Client: The target is a DUF1795 domain-containing protein from Enterobacterales.

Target sequence: MYHFNEGTIDLPDEWKDVTINVLSTSENDAGGLSFTISRDTPPWGMAFREFAEREITLLSTQLKNFSEIERVRDPLDNYESVSCEFSWSSTQGNIHQLMFFVSAAKNVLILNATMPALLSESQKALILSLLNTLVLRDK

Starting minibinder: SREEAERAKIRLQNYIALAEIVAEPQRLGLTLERITVRERREGDDIYLVFSLLLRRGDDEFTVTFSYDVDTREFSYDGEEITLRDAFNR

Here is the predicted structure of the unmutated complex.
């Protein structure tokens, strides 16, 4: 059974969910924060932390002027997780991201807060407070 | 495997392109209201085609452009562009 915001559809198991959620605000002390949620399944036999470390390493080798600011093990209270704050230089301008990997029952959630400038301490605190309300379905 | 590496490359470029695409409205004081993306293949070349609904105050407008996953270049009508230029069309 596939779940989306408005309901469910019985889909065969071979259908892949390639959904990316993009959420944004232009208001308040957040300063126009954008937040994305994507999903990935680690290769068979790969542990959650190994997958997260591999993905961060890949970013560090692929992104121009990649600069890691901070990496935190288990930043969330209720789920096994890793966060990585970093910046890099795109052809469009500087990008700052606070990326979370969250272990779910069958896959990994990858959540990104993105700004064209360094995230403020209040923005990061807001992001953490919001993510600590996360409740994942069993399946 | 080669298929596994190709899929990982595509996923990585989605993260990179999305980061650029969500950051640029913030630089320009625009609100991003909607984003859609699809994959387009031309031989060995893989492109992501983005359509964005943007808002400046009370005015909404749509922008469509392509992203080459290998070169990390944005384009419109076959010509390389910046996102700033795409959003000002």
């Amino acid at each position: 059974m596939y779940h989306f915001n408005e309901g469910t559809i019985d889909l065969p198991d071979e259908w892949k969910d390639v959904t990316i959620n993009v959420l944004s605000t232009s208001e308040n002390d957040a300063g126009g924060l954008s937040f994305t949620i994507s999903r990935d399944t680690p290769p068979w036999g790969m542990a959650f932390r190994e997958f997260a470390e591999r993905e961060i390493t890949l970013l560090s080798t692929q992104l121009k002027n990649f600069s890691e600011i901070e990496r935190v093990r288990d930043p969330l209270d209720n789920y096994e997780s890793v966060s990585c704050e970093f910046s890099w230089s795109s052809t469009q301008g500087n990008i700052h991201q606070l990326m979370f990997f969250v272990s779910a029952a069958k896959n990994v959630l990858i959540l990104n807060a993105t700004m064209p400038a360094l995230l403020s301490e209040s923005q990061k605190a807001l992001i953490l407070s919001l993510l600590n309300t996360l409740v994942l379905r069993d399946k | 495997s080669r298929e596994e590496a190709e899929r990982a490359k595509i996923r990585l470029q989605n993260y990179i392109a999305l980061a650029e695409i969500v950051a640029e409205p913030q630089r320009l004081g625009l609100t991003l209201e909607r984003i859609t993306v699809r994959e387009r293949r031309e031989g060995d070349d893989i492109y992501l085609v983005f359509s964005l609904l943007l808002r400046r105050g009370d005015d909404e407008f749509t922008v469509t452009f392509s992203y080459d996953v290998d070169t990390r270049e944005f384009s419109y009508d076959g010509e390389e562009i910046t996102l700033r230029d795409a959003f000002n069309r």

Consultant: Every structure and binding effect discussed here is computed, not measured.

Client: The first design is E24D, in the binder's first helix, where Glu24 just grazes target Gln92. What happens?

Consultant: Predicted affinity is far lower, and no reliable bound arrangement emerges. Aspartate keeps the charge and is only one carbon shorter, so that light contact doesn't explain the loss. The starting design stays.

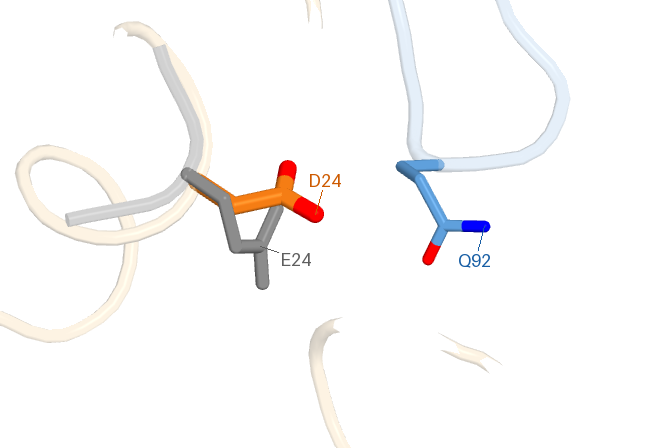
E24D beside target Gln92, with the old side chain gray, the new one orange and target residues blue. In every panel, a dashed line is a polar contact in that particular model; a bond that most other predictions lack is treated as absent in the text.

Client: What about N14R with Q26M, in the same helix? Asn14 has no stable partner, while Gln26 hydrogen-bonds to target Ser34 and the backbone of Gly32 and Thr114, and rests against Pro116.

Consultant: This design outperforms the start in silico, so both mutations carry forward. Arg14 brushes target Ile20, Ser38 and Arg39, and Met26 lies against target Met115 and Pro116. That nonpolar patch may suit methionine, though neither mutation can be credited alone.

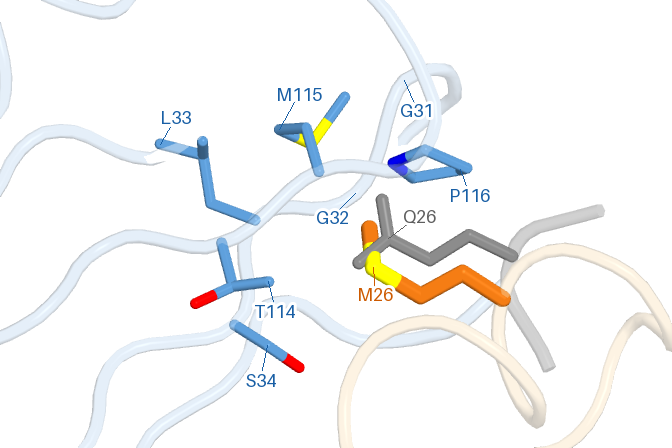
Q26M among target Gly32, Ser34, Thr114, Met115 and Pro116.

Client: And Y15R? Binder Tyr15 hydrogen-bonds to target Asp40 and contacts Met99 and Ile110.

Consultant: The modelled interface improves, making this the best design so far. Arg15 keeps the Ile110 contact and forms salt bridges with target Asp40 and Glu55. A long, positive side chain probably serves these acids better than tyrosine's hydroxyl.

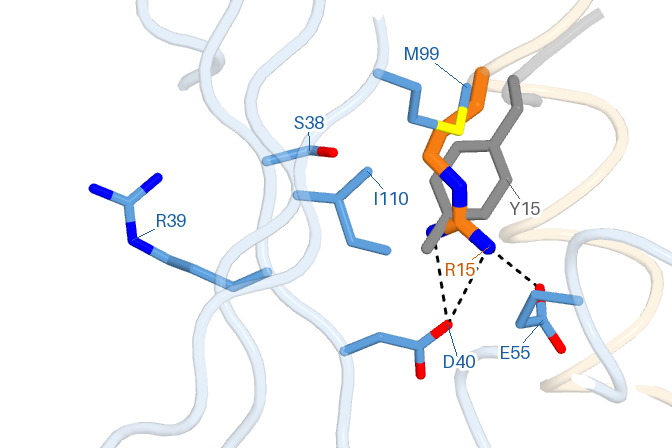
Y15R with target Asp40, Glu55, Met99 and Ile110.

Client: Next come R11L and A23I, also in the first helix. Arg11 forms a salt bridge with target Asp40, and Ala23 lightly touches target Ile95, Thr114 and Pro116.

Consultant: Together they are predicted to diminish binding sharply. Leu11 still meets Asp40 but cannot pair with its charge. Ile23 presses against those three neighbors and target Met115, which binder Met26 no longer contacts. Lost charge pairing, crowding or both could be responsible.

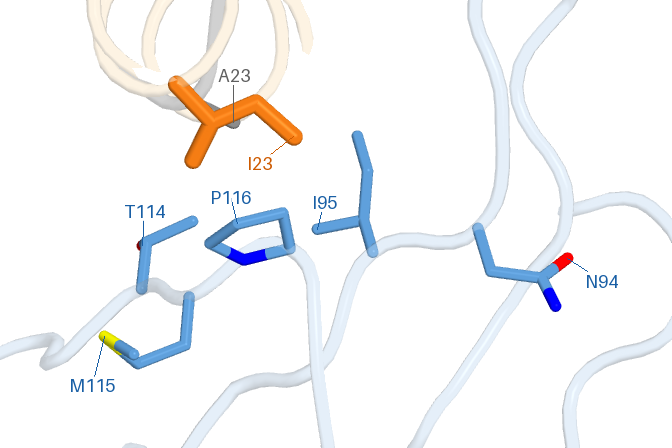
A23I near target Ile95, Thr114, Met115 and Pro116.

Client: How does L32I fare? Leu32, on the binder's first strand, skims target Val22.

Consultant: Predicted affinity is about the same, and Leu32 stays. Ile32 skims target Ser24 instead, which suggests that neither side chain contributes much.

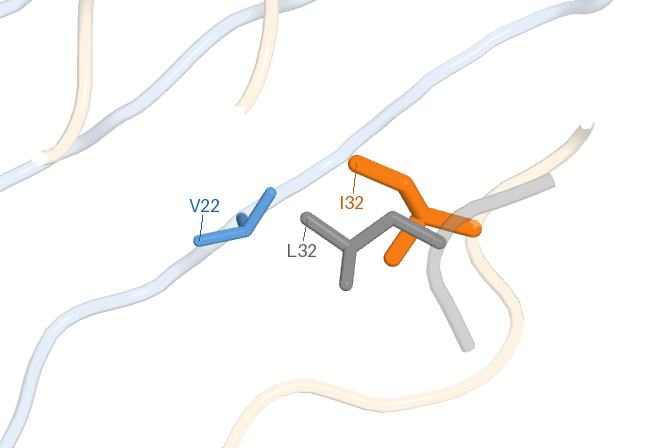
L32I beside target Val22.

Client: What of E24Y with R27M? Glu24 grazes target Gln92. Arg27, a helical turn along, hydrogen-bonds to the target backbone at Gln92 and Asn94 and lies against Gly93 and Pro116.

Consultant: The modelled interface deteriorates badly. Both new side chains contact Gln92, and Met27 keeps Pro116, but the backbone hydrogen bonds disappear. That is a plausible cause, although E24D shows that position 24 is sensitive by itself.

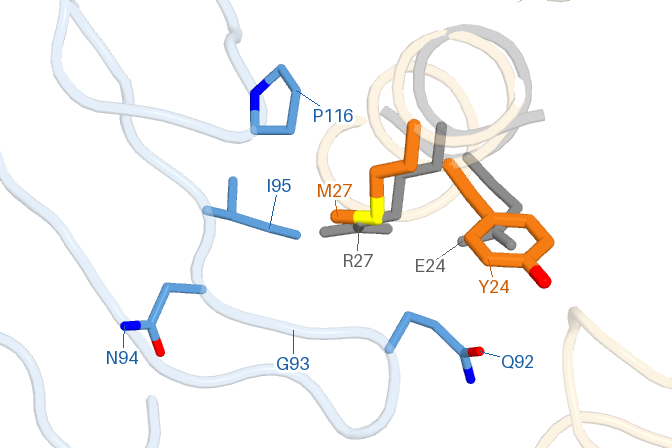
R27M and E24Y around target Gln92, Gly93, Asn94 and Pro116.

Client: And E20Y with E24T? Binder Glu20 contacts target Trp88, Ser90 and Gln92, hydrogen-bonding to the serine, while Glu24 has its faint Gln92 contact.

Consultant: The pair heavily underperforms the best design so far in silico. No dependable placement on the target emerges, so there are no new contacts to interpret. Tyrosine may be too bulky, or losing Glu24 may be enough.

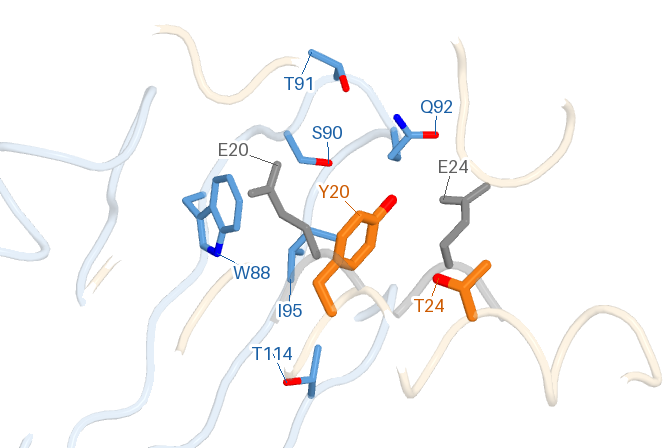
E20Y and E24T near target Trp88, Ser90 and Gln92.

Client: What do K9H and L12T do? Earlier in that helix, Lys9 makes no lasting contact, and Leu12 sits against target Leu58 and Leu59.

Consultant: They are predicted to boost binding, and both join the best design so far. His9 also lacks a steady partner, and Thr12 keeps Leu58. Binder Arg15 now reaches Leu59, and binder Arg11 moves its salt bridge from target Asp40 to Glu55. The smaller threonine may make room for the arginines, but its effect isn't isolated.

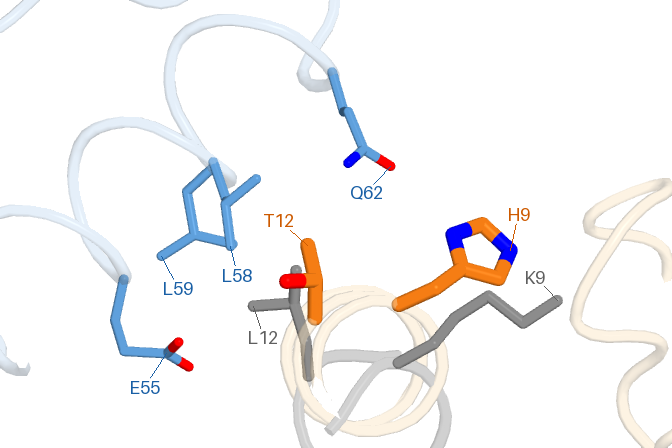
L12T and K9H with target Glu55, Leu58, Leu59 and Gln62.

Client: Suppose R15Y comes with I35M. Arg15 bridges target Asp40 and Glu55 and contacts Leu59 and Ile110. Ile35, on the first strand, pairs backbones with target Ile20 and nestles against Ile20 and Val22.

Consultant: Predicted affinity is much lower. Tyr15 retains only Ile110, and Met35 only Val22. Losing the salt bridges probably hurts, given the earlier Y15R result, and weaker strand pairing may add to it.

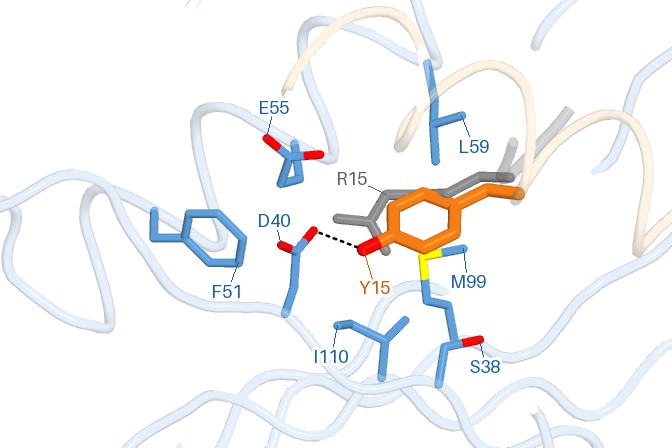
R15Y among target Asp40, Glu55, Leu59 and Ile110.

Client: What about R11E? Binder Arg11 lies against target Asp40, Phe51 and Glu55, with a salt bridge to Glu55.

Consultant: It is predicted to impair binding severely. Glu11 hardly reaches Asp40, and binder Arg14 loses its own salt bridge to that residue. The target's acidic patch likely repels the new negative charge.

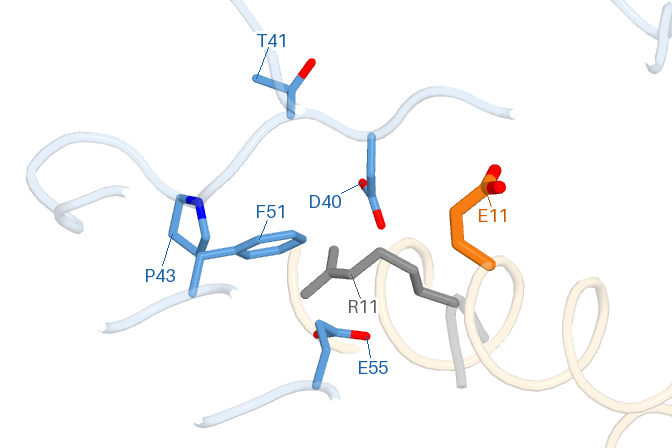
R11E near target Asp40, Phe51 and Glu55.

Client: And V22R? The binder's Val22, in the first helix, rests on target Thr114.

Consultant: This design underperforms in silico. Arg22 keeps Thr114, adds contacts with target Ser34 and Thr36, and hydrogen-bonds to Ser34 and the Leu23 backbone. Those gains don't explain the result; perhaps burying a charge without an acidic partner costs more than they return.

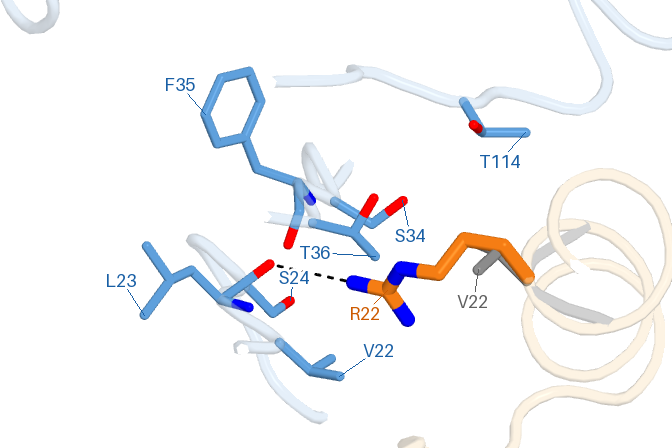
V22R with target Leu23, Ser34, Thr36 and Thr114.

Client: How about E33L and V37A, on the first strand? Glu33 brushes target Val22. Val37 pairs backbones with target Val18 and touches Ile20.

Consultant: The modelled interface holds about level, and neither mutation is kept. Leu33 still only brushes Val22. Ala37 loses Ile20 but preserves the backbone hydrogen bond, which may matter more.

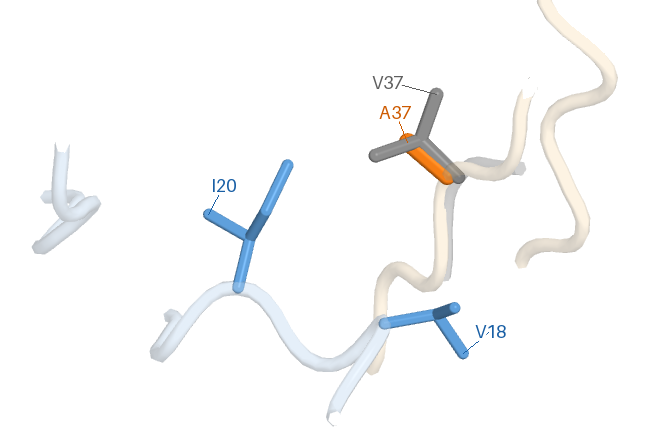
V37A beside target Val18 and Ile20.

Client: And V37A alone, starting from those same Val18 and Ile20 contacts?

Consultant: Predicted affinity is essentially unchanged, so Val37 stays. Again the backbone bond survives without the Ile20 contact, suggesting that this side-chain packing is dispensable.

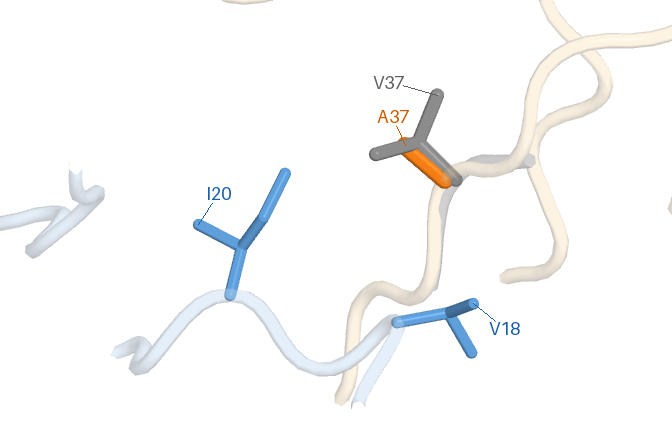
V37A alone, with target Val18 and Ile20.

Client: What does I35Y do? Binder Ile35 has its backbone bond to target Ile20 and its packing against Ile20 and Val22.

Consultant: It is predicted to diminish binding. Tyr35 contacts Val22 and hydrogen-bonds to the Ile20 backbone, but no longer packs against that residue. Binder Arg11 also trades target Phe51 and Glu55 for an Asp40 salt bridge. Compact, branched isoleucine probably fits the paired strands better.

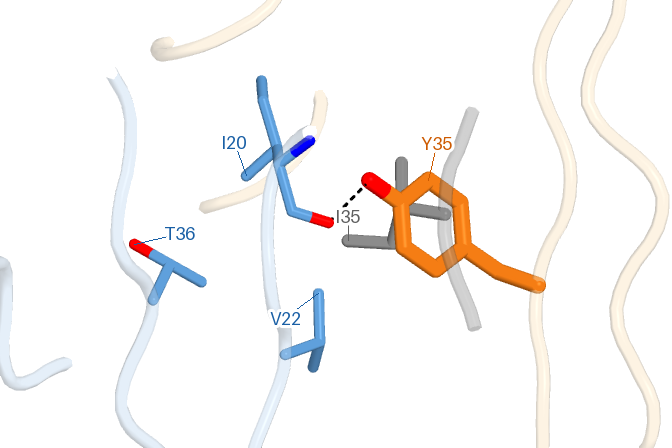
I35Y near target Ile20, Val22 and Thr36.

Client: Consider A19N with V37I. Ala19, in the first helix, sits against target Ile95, and Val37 meets target Val18 and Ile20.

Consultant: The modelled interface deteriorates greatly, and the binder shifts. Asn19 touches target Leu59 and hydrogen-bonds to Gln97 and Asn112. Ile37 keeps Ile20 but loses the Val18 backbone bond, while binder Arg11 and Arg14 lose salt bridges. A larger, polar residue at 19 may displace the helix, though Ile37 could contribute.

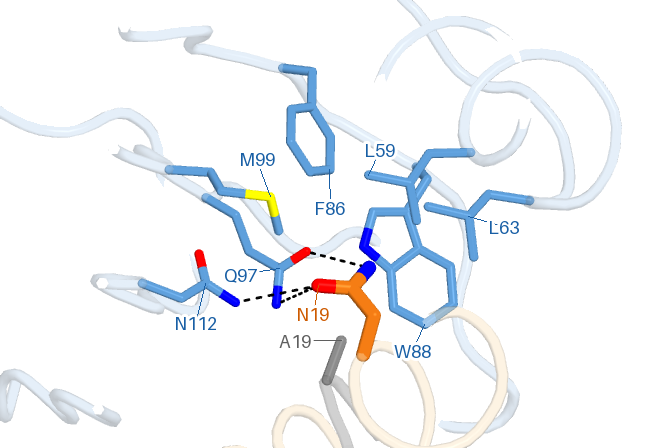
A19N among target Leu59, Gln97 and Asn112.

Client: And E33L with S75T? Glu33 lightly meets target Val22, and Ser75, on the binder's fourth strand, has no regular target contact.

Consultant: In silico, this roughly matches the best design so far and isn't adopted. Leu33 stays marginal and Thr75 finds no partner, so both positions seem peripheral.

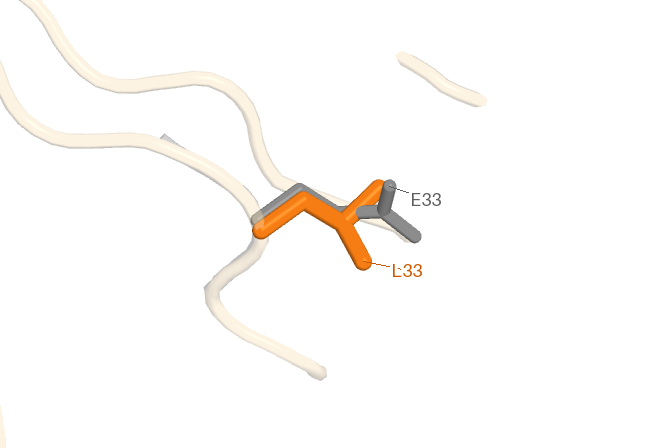
E33L, with no target residue close enough to draw.

Client: What if S75T accompanies R14L instead? Binder Arg14 has a salt bridge with target Asp40.

Consultant: Predicted affinity is lower. Leu14 settles against target Ile20, and Thr75 remains uninvolved. Since S75T appears harmless in the previous design, the lost Arg14 salt bridge is the likelier cause.

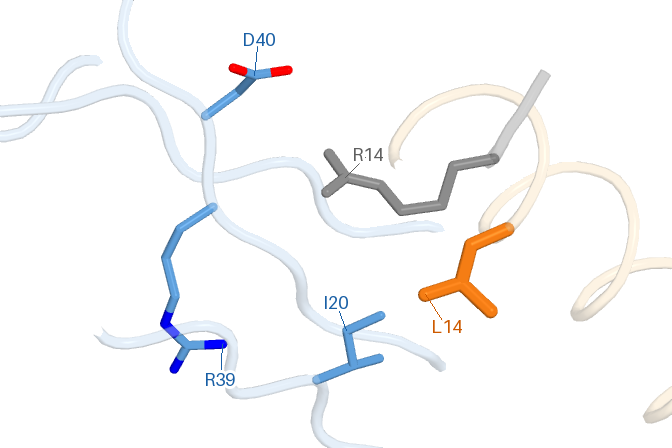
R14L with target Ile20, Arg39 and Asp40.

Client: How do E20L and R84A fare? Glu20 lies against target Trp88 and Ser90, and Arg84, in the binder's second helix, grazes target Gln92.

Consultant: They are predicted to leave binding much as it is, and neither carries forward. Leu20 keeps Trp88, while Ala84 has no steady contact. Position 20 apparently doesn't need its charge.

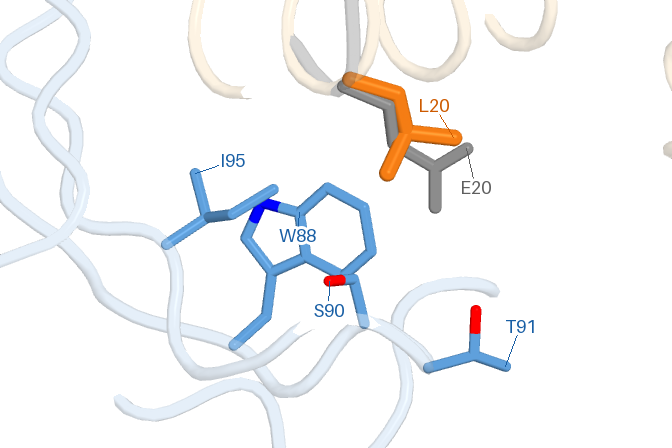
E20L near target Trp88 and Ser90.

Client: Which design is best overall?

Consultant: The one carrying K9H, L12T, N14R, Y15R and Q26M, which far outperforms the start in silico.

Final sequence: SREEAERAHIRTQRRIALAEIVAEPMRLGLTLERITVRERREGDDIYLVFSLLLRRGDDEFTVTFSYDVDTREFSYDGEEITLRDAFNR

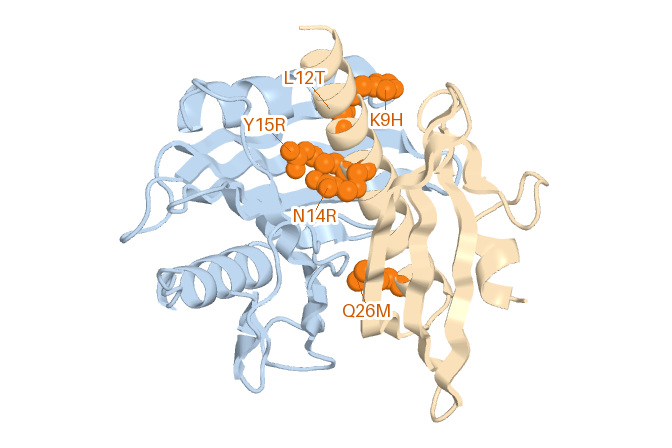
The final complex, with the target pale blue, the binder pale orange and side chains that differ from the start as orange spheres.

Client: So what does this target want from a binder?

Consultant: The predictions favor a helix presenting arginines at 11, 14 and 15 to target Asp40 and Glu55, with the clearest evidence for 11 and 15. They lean toward compact residues at binder positions 12, 19, 22 and 23, Met26 against target Met115 and Pro116, and Arg27 bonding to the target backbone around Asn94. Of those, only position 22 is tested alone. They also favor keeping binder Glu24, for reasons the contacts leave unclear.

On the binder's first strand, they favor backbone pairing with target Val18 and Ile20, and isoleucine at 35. Binder positions 32, 33 and 75 tolerate the mutations tried, 37 accepts alanine, and 20 appears to accept leucine. The predictions argue against placing an acid opposite the acidic patch, giving up the arginines that face it, or enlarging the helix's small contact residues, even when that adds hydrogen bonds.